Side-chain replacements in a minibinder against a Vibrio recombinase family protein

Target, a recombinase family protein from Vibrio (possibly a single domain): MRYGYIVQDSDMGMQLRALDNAGYDQVFQGELSDVVSLLKSDDVLVVWRIDKLAATISGLEKALNDIHQAGASVELVFEKVNSSLGNESMLSQLIGIMKQVEKS

Starting binder: SETPEERKRRMLEEFPKEADGGAAQLIIDAKKKGKATKKLKRRLRRLLKKYKKKARENPDELMEIIFELIRFFLRAVAENDEELAAQ

Modelled complex:
């Protein structure tokens, strides 16, 4: 199942356009943790841009971990990247570097 | 004088130009190896240290720069993957 996720902010138009172009079965607005709790194996969370998943690097790390623990993935429309499909290790390591530099 | 919003916009517009210089190829290489290389870690540390100093009084600007870097690198990976698939 493909779940579109949007955050209500000044980017609403861009988020809605991106989701319409990518395609989804349902769209959710609100707390990310609520939509993540619905995810099952092989589901896809469709999001316009990676910064709509979290406001912090630690929050981004948690979001991706929770999604992947459900067996699901994120389709990032702007970045043109899926969070699995051979990218999980790269994303984990990139985020890890950014966390280390942020804290030092 | 420049407003805080104008300063933020200017920094974000100039950031991709400063982040280039081969950084995109380093993330592509790291993906191929399945791990972050020493060169990639050093390049990112240098870039972020520069912008962390600039953003000292405004942590929101630092976080926006970090996400801009992540977006820049992810798009570079996607572009490389598209080129390989077109072969």
């Amino acid at each position: 199942m493909r779940y579109g996720y949007i955050v209500q902010d000044s980017d609403m138009g861009m988020q809605l356009r991106a989701l319409d172009n990518a395609g989804y079965d349902q769209v959710f607005q609100g707390e990310l943790s609520d939509v993540v709790s619905l995810l099952k194996s092989d589901d896809v969370l469709v999001v316009w841009r990676i910064d709509k998943l979290a406001a912090t690097i630690s929050g981004l790390e948690k979001a991706l971990n929770d999604i992947h623990q459900a067996g699901a993935s994120v389709e990032l429309v702007f970045e043109k990247v899926n969070s699995s499909l051979g990218n999980e290790s790269m994303l984990s390591q990139l985020i890890g570097i950014m966390k280390q530099v942020e804290k030092s | 004088s420049e407003t805080p919003e104008e300063r933020k916009r200017r920094m974000l517009e100039e950031f991709p130009k400063e982040a280039d210089g081969g950084a995109a190829q380093l993330i592509i290489d790291a993906k191929k190896k399945g791990k972050a290389t020493k060169k990639l870690k050093r390049r990112l540390r240098r870039l972020l240290k520069k912008y962390k100093k600039k953003a000292r009084e405004n942590p929101d600007e630092l976080m926006e720069i970090i996400f801009e870097l992540i977006r820049f690198f992810l798009r570079a990976v996607a572009e490389n993957d598209e080129e390989l698939a077109a072969q």

All structures and outcomes are computed rather than measured, with each effect drawn from a comparison of predicted interfaces.

1. K35Q+V77W ranks worse than the starting design, which remains the current lead. Binder loop residue 35 only grazes the target in either form. In helix 3, Trp77 keeps valine's contact with target Met90 and adds a hydrogen bond to target Asn87. Binder Lys31 loses both of those partners and binder Ile27 leaves Met90, so the large indole may be displacing helix 1.

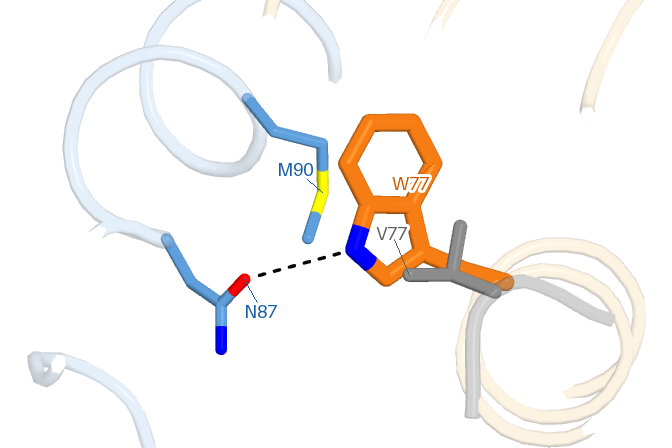
V77W beside target Asn87 and Met90, with the old side chain gray, the new one orange and target residues blue. In every panel, a dashed line is a polar contact in that particular model; only those that persist from model to model count as bonds in the text.

2. L69F+F73L is predicted to bind more tightly and becomes the current lead. In binder helix 3, Phe69 rests against target Met98 as leucine did, while Leu73 only brushes target Leu94 and Met98, where phenylalanine had packed. Binder Lys52 gains a hydrogen bond to the backbone of target Val101. Moving the ring one helical turn may suit this hydrophobic patch, though neither replacement can be credited alone.

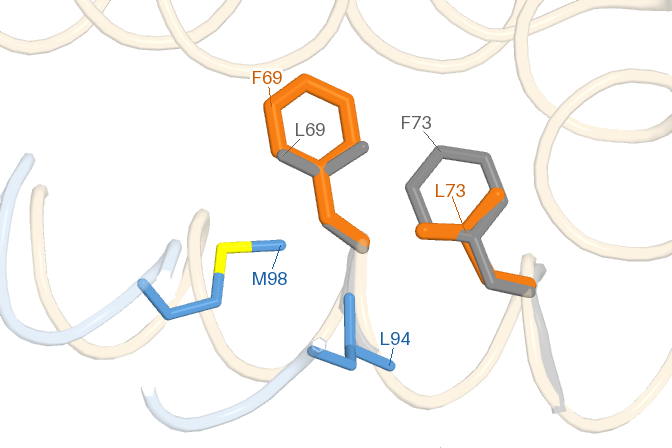
L69F and F73L with target Leu94 and Met98.

3. M63L leaves computed binding about level and is not kept. Leucine at this helix 3 site preserves methionine's contacts with target Thr56 and Ile57 but does not reach Glu102. Binder Phe67 loses some packing while binder Leu74 gains target Met90, changes that may offset each other.

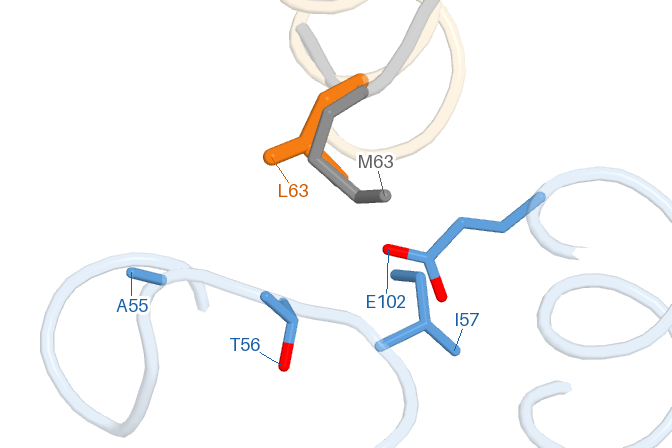
M63L near target Ala55, Thr56, Ile57 and Glu102.

4. I27W is expected to reduce affinity, so the current lead stands. Isoleucine in helix 1 touches target Met90, and tryptophan extends to Leu94 as well. However, binder Lys31 loses its hydrogen bond to target Asn87, and binder Leu40 leaves target Ile97. The added bulk seems to cost its neighbours more than it contributes.

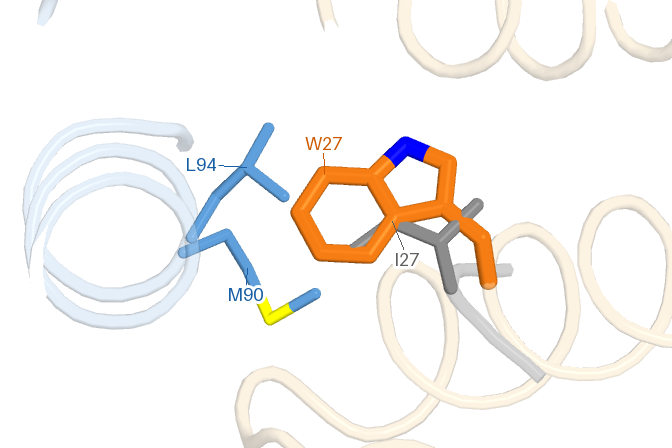
I27W with target Met90 and Leu94.

5. With L73V, computed binding goes up, and the replacement is carried forward. Leucine lightly touched target Leu94 and Met98, whereas valine grazes only Leu94. The binder shifts: its Ile27 and Lys31 release the target's Asn87 and Met90 region, while its Met11 and Glu14 settle against target Val101 and its Arg7 hydrogen-bonds to the backbone of target Glu102. The smaller side chain probably helps indirectly, by allowing the early part of helix 1 to reach the target.

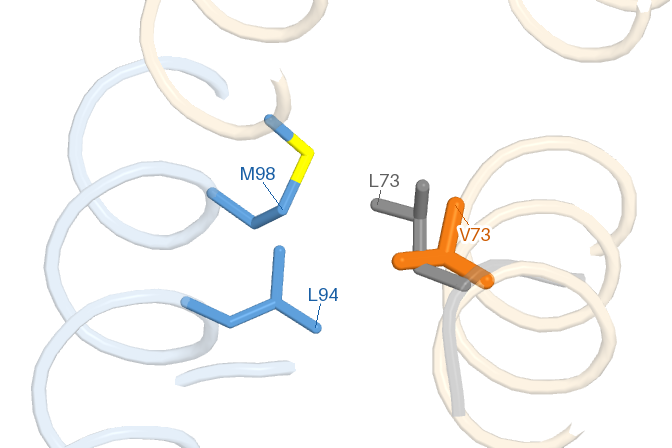
L73V with target Leu94 and Met98.

6. F67I ranks far worse and is dropped. The phenyl ring in helix 3 lies against target Asp51, Ala55, Thr56, Ile57 and Leu60, but isoleucine only skims Ile50 and Asp51. The pose moves, and binder Arg7, Met11 and Glu14 lose their hold on target Val101 and Glu102. A short, branched side chain apparently cannot fill this site, despite being hydrophobic.

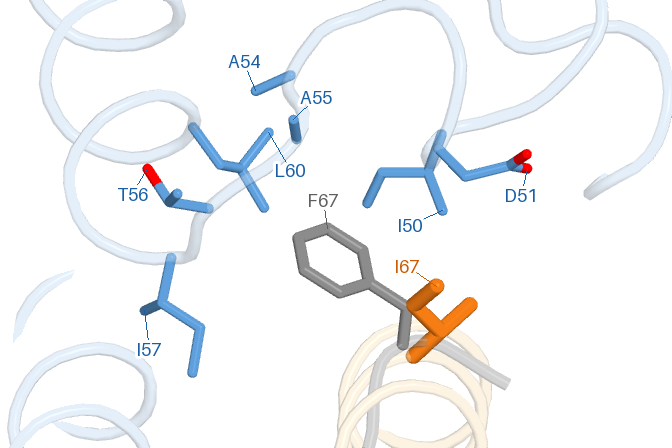
F67I among target Ile50, Asp51, Ala55, Thr56, Ile57 and Leu60.

7. The predicted effect of E18F+I70Y is strongly negative, and neither replacement is kept. In helix 1, Phe18 adds target Ile97 to glutamate's contacts with Gln100 and Val101. In helix 3, Tyr70 retains target Leu94 and Met98 but loses Ile50, and nearby binder Ile66 and Phe69 also lose packing. A larger, hydroxyl-bearing ring may fit poorly in this nonpolar area, although the pair leaves the cause unresolved.

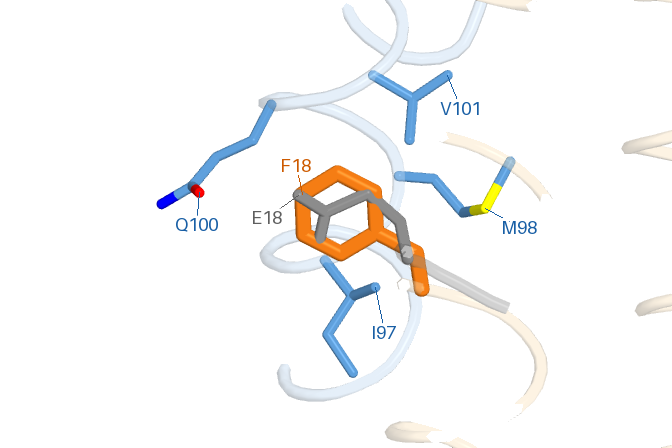
E18F beside target Ile97, Met98, Gln100 and Val101.

8. F67W+R75M is predicted to bind more weakly, leaving the current lead in place. Binder Trp67 occupies much the same site as phenylalanine, gaining target Ile50 and losing Ala55. Binder Met75 still lies against target Phe78 and Glu79 and removes a positive charge near Lys80, but it cannot make arginine's hydrogen bond to the Phe78 backbone. Either the missing bond or the wider ring could be responsible.

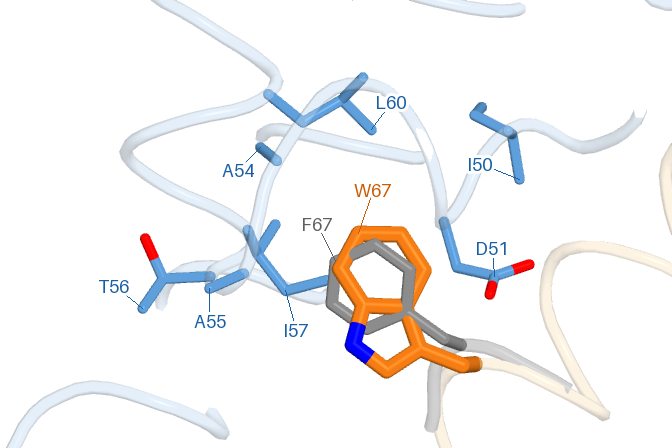
F67W among target Ile50, Asp51, Ala55, Thr56, Ile57 and Leu60.

9. For R10A+V77R, computed binding goes down sharply, and the pair is discarded. Alanine in helix 1 gives up the contact that binder Arg10 made with target Lys103, and binder Arg7, Glu14 and Glu18 lose contacts too. Binder Arg77 stays on target Met90 and hydrogen-bonds to Asn87, as tryptophan did in trial 1. That bond does not appear to compensate for a loosened helix 1.

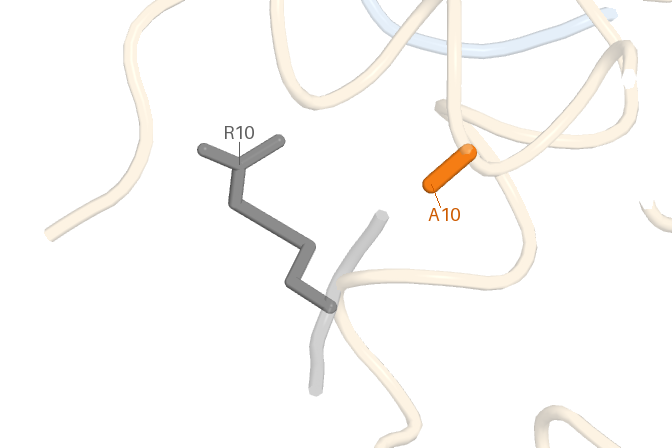
R10A, with the old binder laid onto the new pose and no target residue near enough to draw.

10. R71H is expected to reduce affinity greatly, so arginine stays. Both side chains reach from helix 3 to target Arg49, Phe78 and Glu79, but histidine trades the salt bridge with target Asp51 for a hydrogen bond to target Glu79. The binder's own Glu79 and Glu82 also lose their salt bridges to target Lys80. Pairing with Asp51 seems to outweigh any repulsion between binder Arg71 and target Arg49.

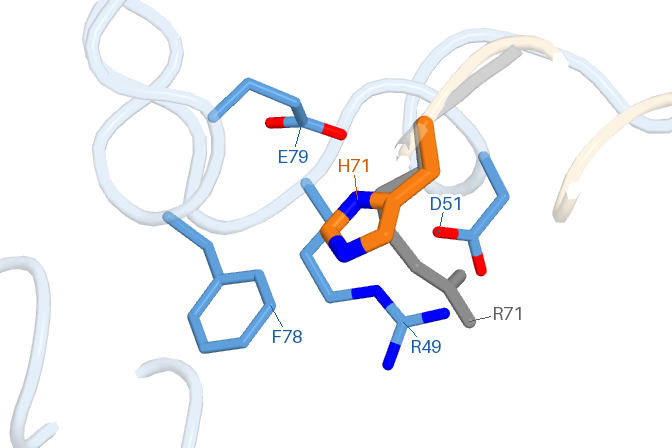
R71H with target Arg49, Asp51, Phe78 and Glu79.

11. A19D+D29L ranks worse and is set aside. Both sites lie in binder helix 1. Ala19 lightly touched target Met98, while aspartate finds no lasting partner. Leu29 exchanges a hydrogen bond to target Gln93 for packing against target Met90 and Leu94, and binder Arg7 and Glu18 lose contacts. A charge near a hydrophobic surface and the lost bond are both plausible costs.

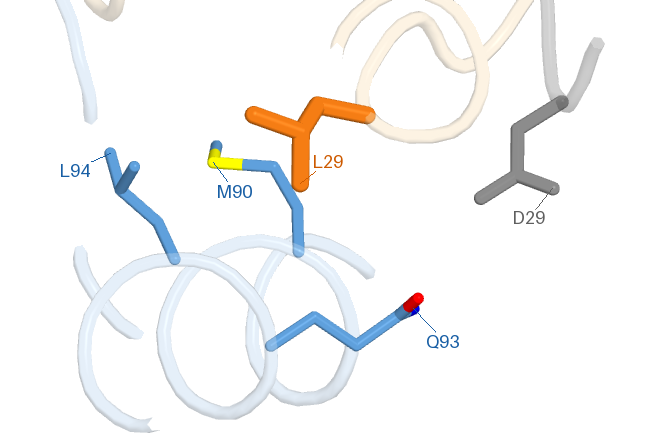
D29L near target Met90, Gln93 and Leu94, with the old binder laid onto the new pose.

12. E18Q+E79D is expected to enhance affinity and becomes the current lead. Binder Gln18 touches target Gln100 and Val101 as glutamate did, and binder Asp79 in helix 3 keeps the salt bridge to target Lys80. Binder Phe67 gains target Ile50, while some other helix 3 packing is lost. The contacts do not clearly explain the gain.

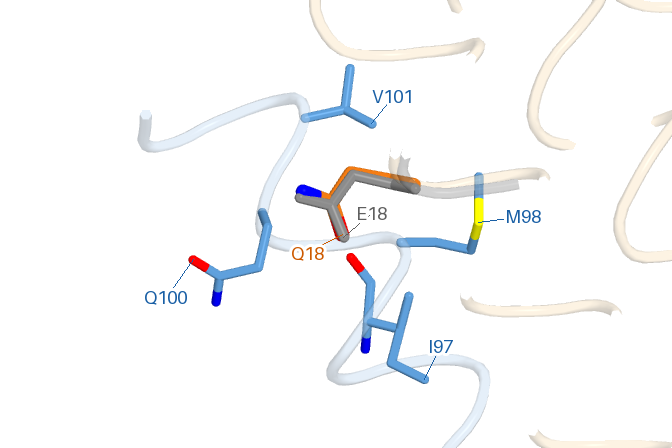
E18Q beside target Ile97, Met98, Gln100 and Val101.

13. E14R+R71E is predicted to bind much more weakly and is not adopted. Binder Arg14 loses glutamate's contact with target Val101. Binder Glu71 packs where arginine did, but the salt bridge is gone and its negative charge now sits near target Asp51 and Glu79. The pose shifts, and binder Arg10, Met11 and Phe15 lose contacts. Charge reversal is a likely cause, in line with trial 10, though E14R may contribute.

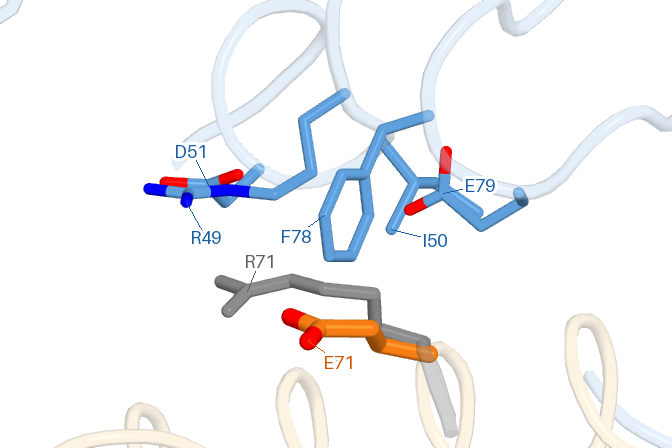
R71E with target Arg49, Ile50, Asp51, Phe78 and Glu79.

14. M11I+A78F has a negative predicted effect, and the current lead is unchanged. In helix 3, alanine touched only target Lys80, whereas phenylalanine also reaches Val81, Asn87 and Met90. In helix 1, Ile11 loses methionine's packing against target Val101 and Glu102. Binder Glu82 also loses its salt bridge to Lys80, and the ring's broader contact seems insufficient to cover these losses.

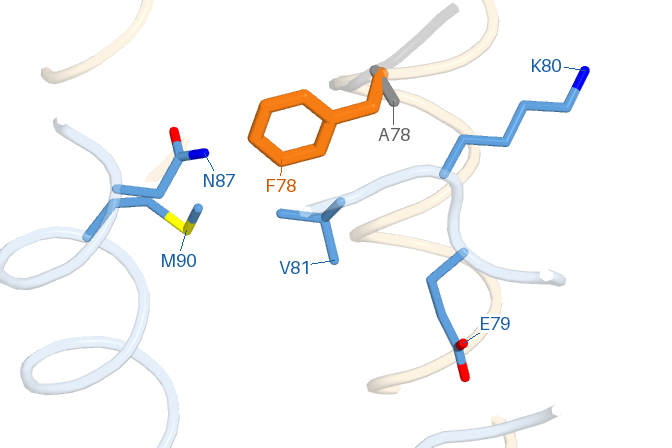
A78F near target Glu79, Lys80, Val81, Asn87 and Met90.

15. Q18V ranks about the same, so glutamine is retained. Valine keeps the contacts with target Gln100 and Val101 and adds Ile97 and Met98. The extra hydrophobic contact brings no clear predicted benefit, which suggests that this binder position is fairly tolerant.

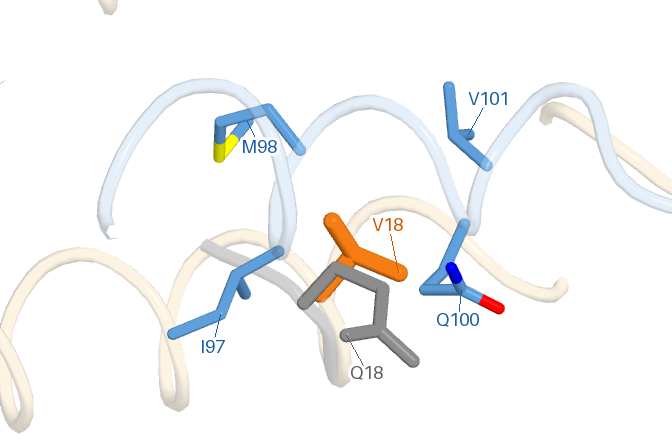
Q18V beside target Ile97, Met98, Gln100 and Val101.

16. With F67M+L74N, computed binding falls steeply, and neither replacement is carried forward. Binder Met67 holds target Ile50, Ile57 and Leu60 but misses Asp51, Ala55 and Thr56, which the ring covered. Binder Asn74 keeps target Glu79 and Leu91 and swaps Leu94 for Met90, placing a polar amide in largely nonpolar surroundings. Binder Gln25 also leaves target Gln93 and Ile97. Either replacement could weaken the hydrophobic centre of the interface.

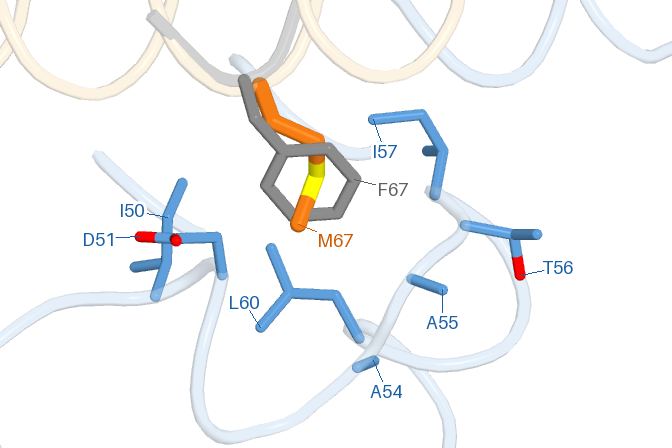
F67M among target Ile50, Asp51, Ala55, Thr56, Ile57 and Leu60.

The best design is the one from trial 12. It carries E18Q+L69F+F73V+E79D relative to the start, ranks far better than it, and has a confidently predicted interface.

Final binder: SETPEERKRRMLEEFPKQADGGAAQLIIDAKKKGKATKKLKRRLRRLLKKYKKKARENPDELMEIIFEFIRFVLRAVADNDEELAAQ

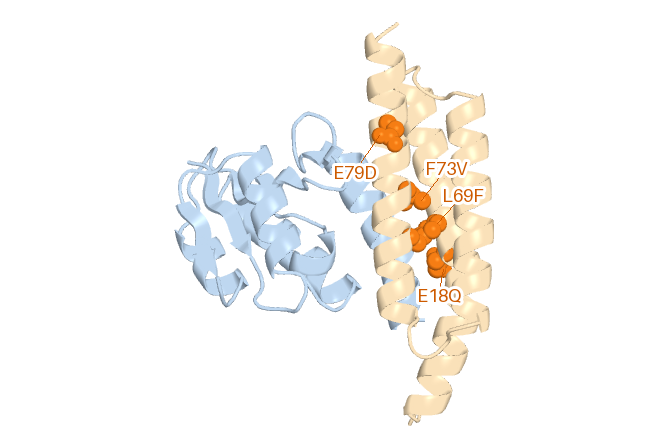
The whole final complex, with the target pale blue, the binder pale orange and side chains that differ from the start as orange spheres.

The predictions favor a binder anchored by helix 3. Position 67 prefers phenylalanine, whose ring covers the target site lined by Ile50, Ala55, Ile57 and Leu60. Position 71 prefers arginine, which pairs with target Asp51. Single replacements support both preferences. Paired replacements suggest, less firmly, keeping aliphatic binder Ile70 and Leu74 against the target's hydrophobic surface and binder Arg75 on the backbone of target Phe78. In the best design, acidic binder residues 79 and 82 meet target Lys80, and binder Phe69 rests on target Met98.

The predictions also favor a small hydrophobic residue such as valine at binder position 73, which accompanies a pose that brings binder Arg7, Met11 and Glu14 to target Val101 and Glu102. Binder position 18 accepts glutamine or valine about equally. They disfavor histidine or an acid at 71, tryptophan at 27 and, on paired evidence only, large residues at 77 or 78 and replacements that detach the early part of helix 1. Added contacts at one residue often come with losses at others, so a replacement is best judged across the whole interface.